Biochemist: The target is the Clp protease ClpP from Roseibium sp. RKSG952: MTLYMKIGGRPALEQALVELRFKLRADAGFSFLTQPEHYLSNGDLCEFLVFLCGGAPLYEGLPVNVVFGPLCPTHDAFDAFSGHLARSVCKGDIQVENDIVDLLNKVRPSILPGNTDAALANSGDVAEQVMH

The starting nanobody, numbered sequentially like the target, is: QVQLVESGGGLVQAGGSLRLSCTASGRTSDIFQVAWFRQAPGKERDRVSAIDWILSRTWYHDSVKGRFTISRDNAKNTVYLQMNSLKPEDTAVYYCAAHGVGPPRGGDSYDYWGQGTQVTVSS

A model of the two together, with the target as the first chain:
């Protein structure tokens, strides 16, 4: 049984992305995102998660760094985003939560390339952006 | 930018084997997935097999399942296509291609292409 089937497939991922909007708005670490729904409604984000969870053999959408970059400009943002996404999908199943975090960690180098500017990577608070 | 170079093509008798190699250089961290395509004269270019760079998940066209195996060697930035039980209909130019940072969805999703290597299977 694939992780994709365990979580309830594409409908579950779509619902998790809707829920994630509220989690990011409530997290002060994401105040740099003035319109999180804009990036979370990107169809290629959902398609990539379908692929990542084993629902499709290939991913043919926009480059992964283009899809995730606005959401995860730093390693700290990536970690927080991964946690929020995993909790939105797992519905309290800790093994599912851990599996999703582990899969996202494998994608981290494609989202935050190793030679990403040190100045951007050094910011623990990605930006003091005010979200209202 | 990524450069891809294929090798290992040639002439082989039906039932024989060949191993194709695709070596990547340049900004290889931009690669997410590598695929092998083939194109016979007068025909459209078809995807034969693919492997992703993250999970090593593989895909095969039905016409080659059980005969072809895709694999990779991360230390050499190389993807292999082991082709066994070759048939005359496998005759084509074989291309490797990579998907990563590149153009928007909707067109050709592969941003980088090799120059191709000829495979000829005689009966």
């Amino acid at each position: 049984m694939t992780l994709y089937m365990k979580i309830g497939g594409r409908p579950a991922l779509e619902q998790a992305l809707v829920e994630l909007r509220f989690k990011l708005r409530a997290d002060a670490g994401f105040s740099f995102l003035t319109q999180p729904e804009h990036y979370l409604s990107n169809g290629d984000l959902c398609e990539f998660l379908v692929f990542l969870c084993g629902g499709a053999p290939l991913y043919e959408g926009l480059p992964v760094n283009v899809v995730f970059g606005p959401l995860c400009p730093t390693h700290d943002a990536f970690d927080a985003f991964s946690g929020h996404l995993a909790r939105s999908v797992c519905k309290g199943d800790i093994q599912v939560e851990n599996d999703i975090v582990d899969l996202l960690n494998k994608v981290r180098p494609s989202i935050l390339p190793g030679n990403t500017d040190a100045a951007l990577a050094n910011s623990g608070d990605v930006a003091e952006q005010v979200m209202h | 930018q990524v450069q891809l170079v294929e090798s290992g093509g040639g002439l082989v008798q039906a039932g024989g084997s060949l191993r194709l190699s695709c070596t990547a250089s340049g900004r290889t961290s931009d690669i997410f997935q590598v695929a092998w395509f083939r194109q016979a004269p007068g025909k459209e270019r078809d995807r034969v097999s693919a492997i992703d760079w993250i999970l090593s998940r593989t895909w095969y066209h039905d016409s080659v399942k059980g005969r072809f195996t895709i694999s990779r060697d991360n230390a050499k930035n190389t993807v292999y296509l082991q082709m066994n039980s070759l048939k005359p209909e496998d005759t084509a130019v074989y291309y490797c291609a990579a998907h990563g940072v590149g153009p928007p969805r909707g067109g050709d999703s592969y941003d980088y292409w090799g120059q191709g290597t000829q495979v000829t299977v005689s009966s």

Structural biologist: All structures and outcomes here are computed predictions, not measurements.

Biochemist: Would Leu55Ile + Tyr110Arg disrupt binding?

Structural biologist: Yes, binding is predicted to weaken. In the starting design, our current lead, CDR2's Leu55 rests against target Lys106, and CDR3's Tyr110 grazes target Glu60. Arginine could in principle pair with that glutamate, but the variant has no reliable placement, so its contacts are unknown.

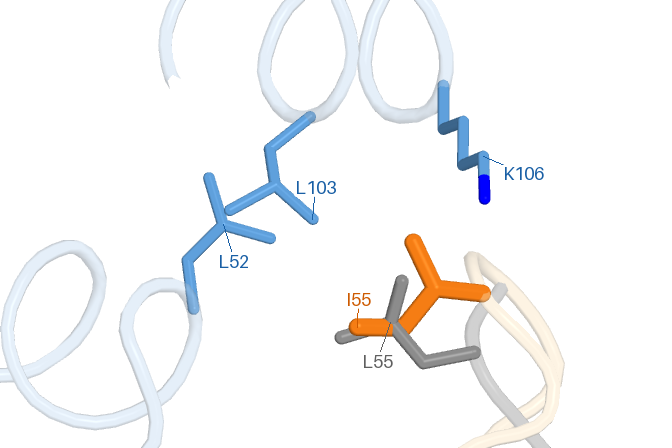
Leu55Ile near target Leu52, Leu103 and Lys106, with the old side chain gray, the new one orange and target residues blue. The close-ups each come from a single predicted structure, whose polar contacts are dashed; the text follows the consensus of the predictions, so the two can differ.

Biochemist: Evaluate Ile54Phe + Arg57Thr: better binder, worse, or equivalent?

Structural biologist: A much worse binder, by prediction. In CDR2, Ile54 leans on target Lys106, while Arg57 hydrogen-bonds to the backbone of target Phe51 and Leu52. The variant's position is uncertain, but threonine is probably too short for those bonds, and phenylalanine may crowd its neighbours.

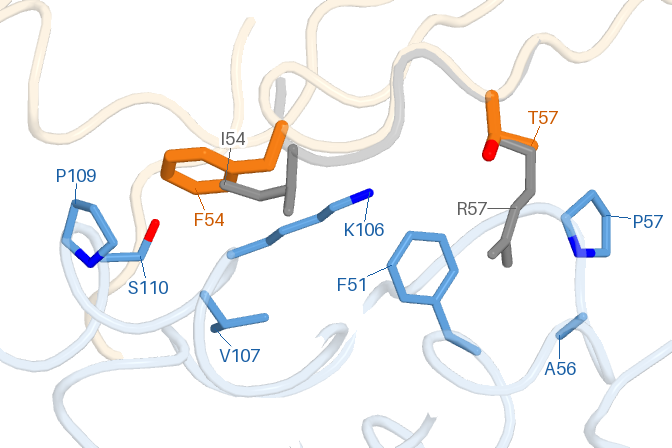
Ile54Phe + Arg57Thr laid onto the lead's pose, near target Phe51, Lys106 and Val107.

Biochemist: Does Phe32Leu + Leu55Glu improve or worsen binding?

Structural biologist: It worsens predicted binding greatly, leaving no clear docking arrangement. CDR1's Phe32 normally nestles among target Phe48, Phe51, Tyr59 and Val64. Leucine may underfill that hydrophobic patch, while glutamate puts a charge where Leu55 offered a nonpolar surface.

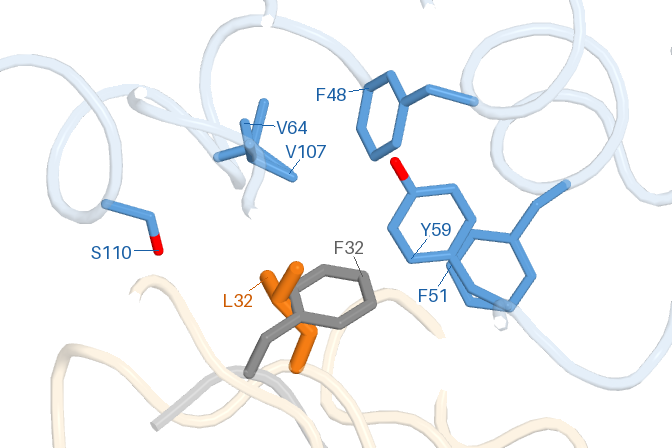
Phe32Leu with target Phe48, Phe51, Tyr59 and Val64.

Biochemist: If we swap in His99Met + Val101Ser + Pro104Arg, does the binder hold on differently?

Structural biologist: Not really; the modelled hold is about the same, so the lead stays. In CDR3, Met99 gives up histidine's hydrogen bond to the target's Gly61 backbone and lies against Glu60. Ser101 only brushes target Pro63, which valine pressed against. Arg104, replacing a proline that skimmed target Leu62, takes over both the Gly61 bond and the Pro63 contact, so gains and losses may cancel.

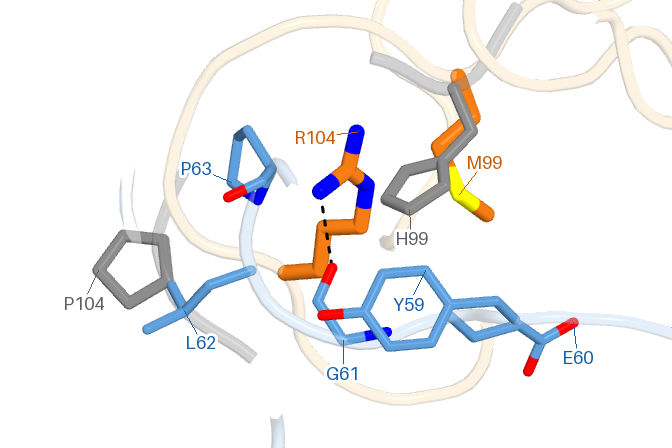
His99Met and Pro104Arg beside target Glu60, Gly61 and Pro63.

Biochemist: State whether Arg57Tyr + Tyr110Asn is favourable or unfavourable.

Structural biologist: Strongly unfavourable in the prediction, with no settled pose. Tyrosine probably cannot reproduce the way Arg57 donates hydrogen bonds to the target backbone. The loss of Tyr110's light touch on target Glu60 may also contribute.

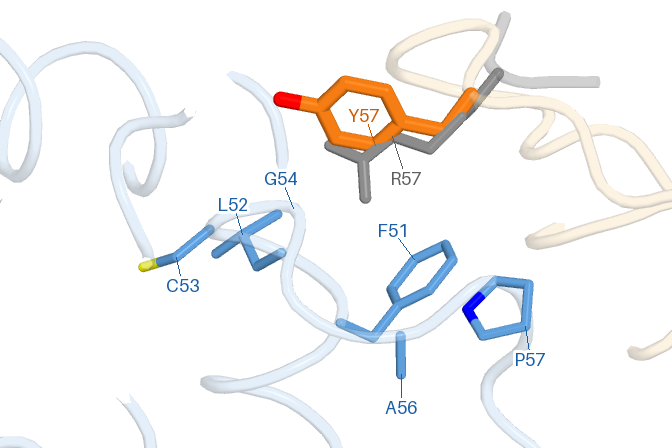
Arg57Tyr near target Phe51 and Leu52.

Biochemist: Would Arg105Lys + Tyr110Arg disrupt binding?

Structural biologist: Yes, weaker binding is expected, and the placement is unreliable. CDR3's Arg105 has no lasting target contact, and Tyr110 only grazes target Glu60, so contacts explain little. Both variants containing Tyr110Arg fare worse, though neither isolates it.

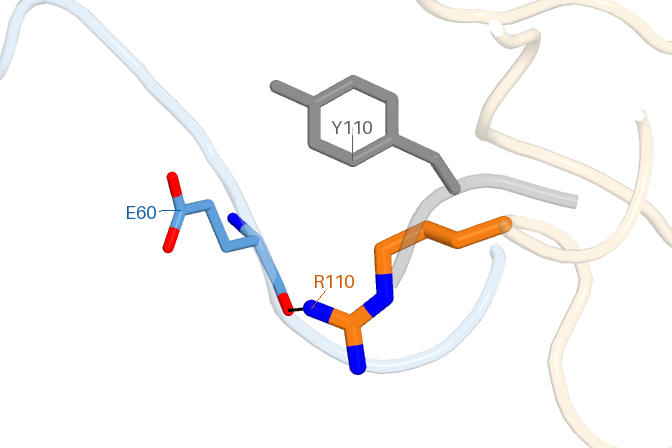
Tyr110Arg beside target Glu60.

Biochemist: Is Leu55Gly + Tyr110Met better, worse, or equivalent?

Structural biologist: Worse, as modelled, again without a trustworthy pose. Glycine removes the side chain that meets target Lys106 and may loosen CDR2. Methionine lacks tyrosine's ring and hydroxyl near target Glu60.

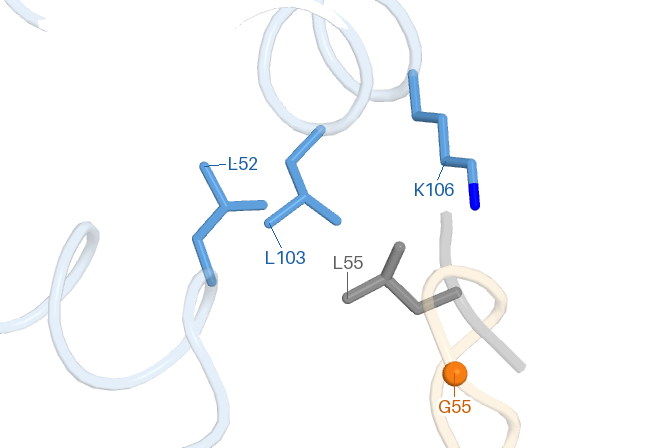
Leu55Gly near target Leu52, Leu103 and Lys106.

Biochemist: Can you tell me whether Arg57Phe + Trp59Tyr improves or worsens binding?

Structural biologist: It is predicted to worsen it sharply, and the docking is unresolved. Phenylalanine's side chain cannot make Arg57's hydrogen bonds. CDR2's Trp59 covers target Pro57 and Leu58, where tyrosine would offer less surface.

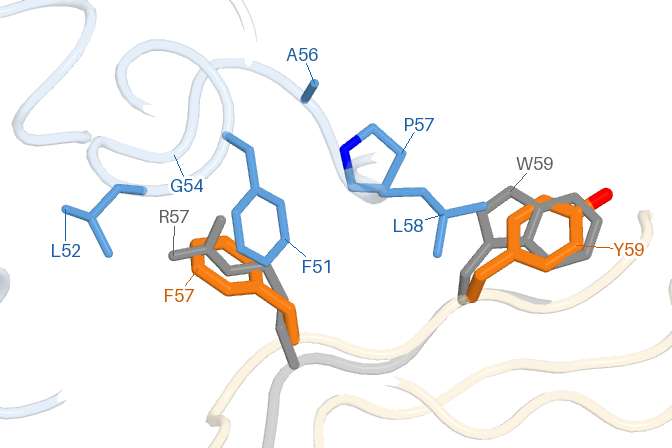
Arg57Phe + Trp59Tyr laid onto the lead's pose, near target Phe51, Leu52, Pro57 and Leu58.

Biochemist: With His99Asp + Ser109Leu, does the hold change?

Structural biologist: Yes, the predicted hold is far weaker, with no dependable pose. His99 bonds to the target's Gly61 backbone, and CDR3's Ser109 sits against target Glu60. Aspartate may repel that glutamate, and leucine may be too bulky beside it.

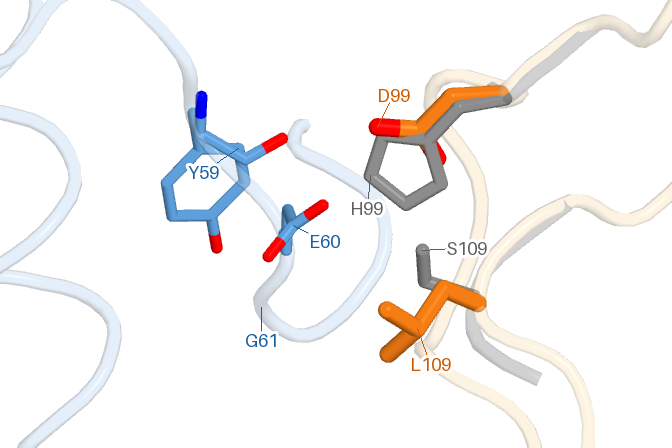
His99Asp + Ser109Leu laid onto the lead's pose, near target Tyr59, Glu60 and Gly61.

Biochemist: Is His99Met + Arg105Ser favourable or unfavourable?

Structural biologist: Very unfavourable, computationally, and the binder's position is unclear. Methionine cannot keep histidine's bond to target Gly61, and this time no Arg104 is there to replace it. Arg105 makes no persistent target contact, so any part it plays is unexplained.

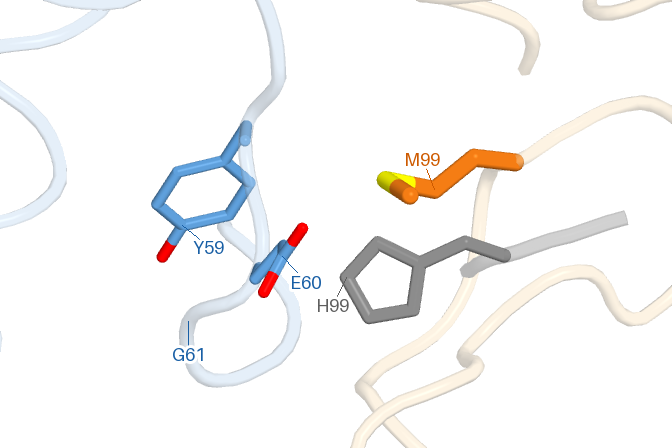
His99Met beside target Tyr59, Glu60 and Gly61.

Biochemist: Would Phe32Tyr + Leu55Val disrupt binding?

Structural biologist: Yes, predicted binding falls, with no convincing placement. Tyrosine may bury a hydroxyl in the target's hydrophobic patch around Phe48 and Phe51, and the shorter valine may not reach target Lys106.

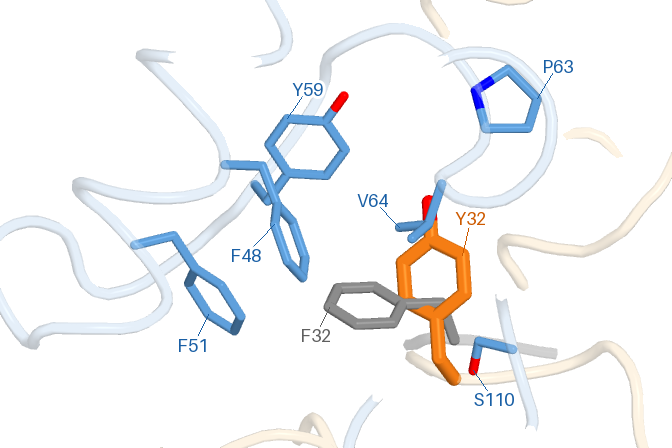
Phe32Tyr laid onto the lead's pose, among target Phe48, Phe51, Tyr59 and Val64.

Biochemist: Evaluate His99Met + Pro103Gly + Pro104Arg.

Structural biologist: A better binder by prediction, and it becomes the current lead. The pose shifts. Met99 trades the bond to target Gly61 for light contact with target Tyr59 and Glu60. Gly103 skims target Pro63 as proline did, Arg104 loses proline's faint touch on target Leu62 and finds no steady partner, and Ser109 leaves target Glu60. These contacts don't explain the gain; perhaps removing both prolines lets CDR3 settle differently.

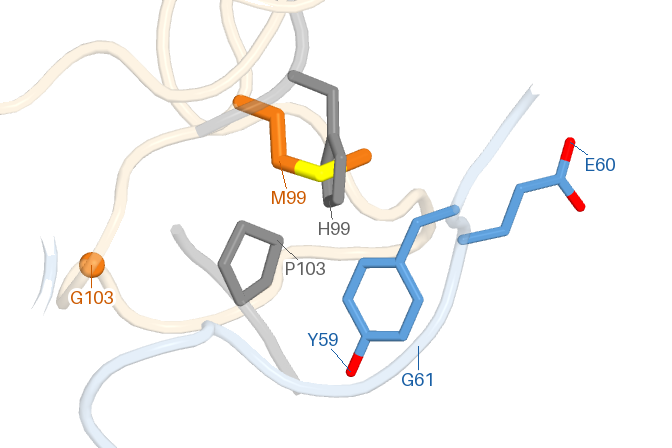
His99Met and Pro103Gly, shown with target Tyr59, Glu60 and Gly61.

Biochemist: Does adding Ile54Val + Gly102Thr improve or worsen binding?

Structural biologist: It improves predicted binding, and both substitutions are kept. In the shifted pose, Ile54 touches target Phe48, Lys106 and Val107; valine retains Lys106 and Val107. CDR3's Gly102 only brushed target Pro63 and Asn65, whereas threonine sits firmly against Asn65. That may outweigh the lost Phe48 contact and the loss of Arg57's packing against target Phe51.

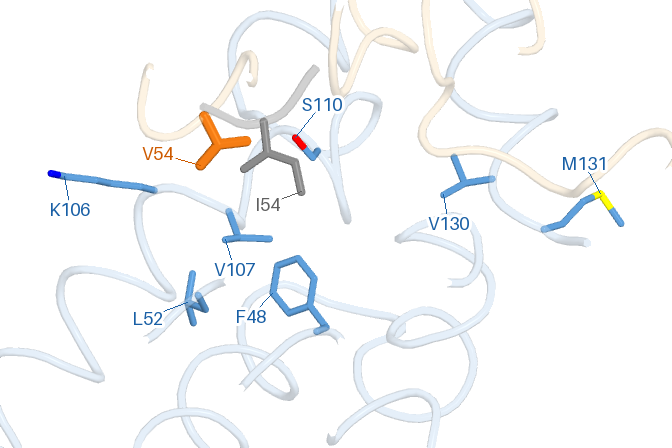
Ile54Val near target Phe48, Lys106 and Val107.

Biochemist: If we swap in Asp52Asn + Val101Ser, does it hold on differently?

Structural biologist: Yes, it is expected to hold on better, making it the current lead. CDR2's Asn52 meets target Phe51 as aspartate did, and a neutral side chain may suit that ring better. Ser101 keeps valine's backbone hydrogen bonds with target Val64 and Asn65, and its contact with target Ser110.

Elsewhere, Phe32 gains target Ser110, Gln33 gains target Leu58, and Leu55 exchanges target Leu103 for Val107, while Val54 releases target Lys106. Neither substitution can be credited alone.

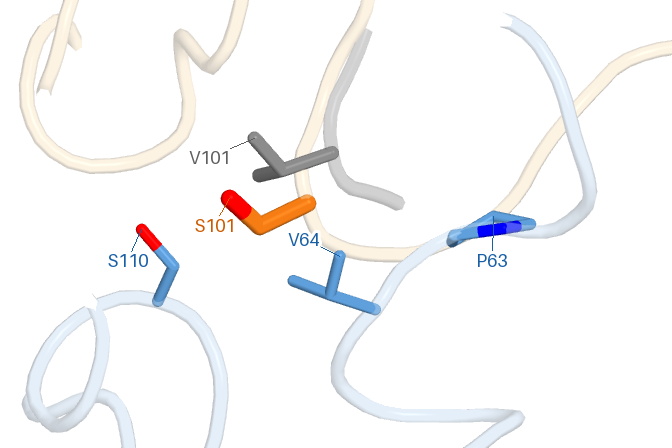
Val101Ser beside target Pro63, Val64 and Ser110.

Biochemist: State whether Arg27Tyr + Tyr110Phe is favourable or unfavourable.

Structural biologist: Strongly unfavourable, as predicted, so the lead stays. CDR1's position 27 has no steady target contact either way. Tyr110, however, now both rests on and hydrogen-bonds to target Glu60, and phenylalanine does neither. The pose shifts, parting Phe32 from target Ser110 and Ser109 from target Glu60. The missing hydroxyl is the likeliest cause, though it isn't isolated.

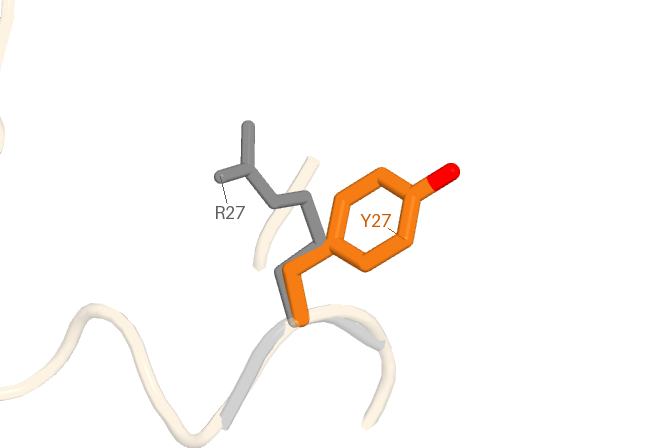
Arg27Tyr, with the old binder laid onto the new pose and no target residue close enough to draw.

Biochemist: Which design is best overall?

Structural biologist: The one carrying Asp52Asn + Ile54Val + His99Met + Val101Ser + Gly102Thr + Pro103Gly + Pro104Arg. It is predicted to bind far better than the start, with a confidently modelled interface: QVQLVESGGGLVQAGGSLRLSCTASGRTSDIFQVAWFRQAPGKERDRVSAINWVLSRTWYHDSVKGRFTISRDNAKNTVYLQMNSLKPEDTAVYYCAAMGSTGRRGGDSYDYWGQGTQVTVSS

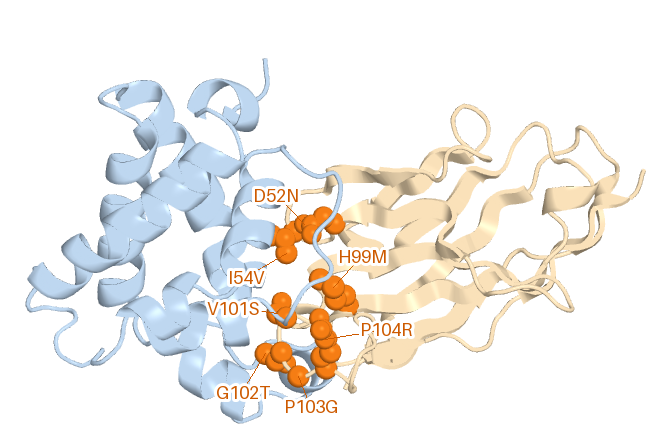
The final complex, with the target pale blue, the binder pale orange and side chains that differ from the start as orange spheres.

Biochemist: What does this target want from a binder?

Structural biologist: The predictions favour nonpolar cover for its helical surface: the binder's Phe32 against target Phe48, Phe51 and Val64, with Val54 and Leu55 around Val107. They also favour a long hydrogen-bond donor, Arg57, reaching the target's Phe51 and Leu52 backbone, and a broad ring, Trp59, over target Pro57 and Leu58.

Target Glu60 is best surrounded by polar partners: a salt bridge from framework Arg47, a side-chain hydrogen bond from Tyr110, and Ser109 bonding to its backbone. CDR3 does well with glycine and arginine replacing prolines 103 and 104, alongside Met99, with position 101 pairing with the target's Val64 and Asn65 backbone and Thr102 against Asn65.

The predictions argue against replacing the binder's Phe32, Leu55, Arg57 or Tyr110, even conservatively, or bringing acid or bulk beside target Glu60. Since every substitution comes with others, these preferences remain inferences.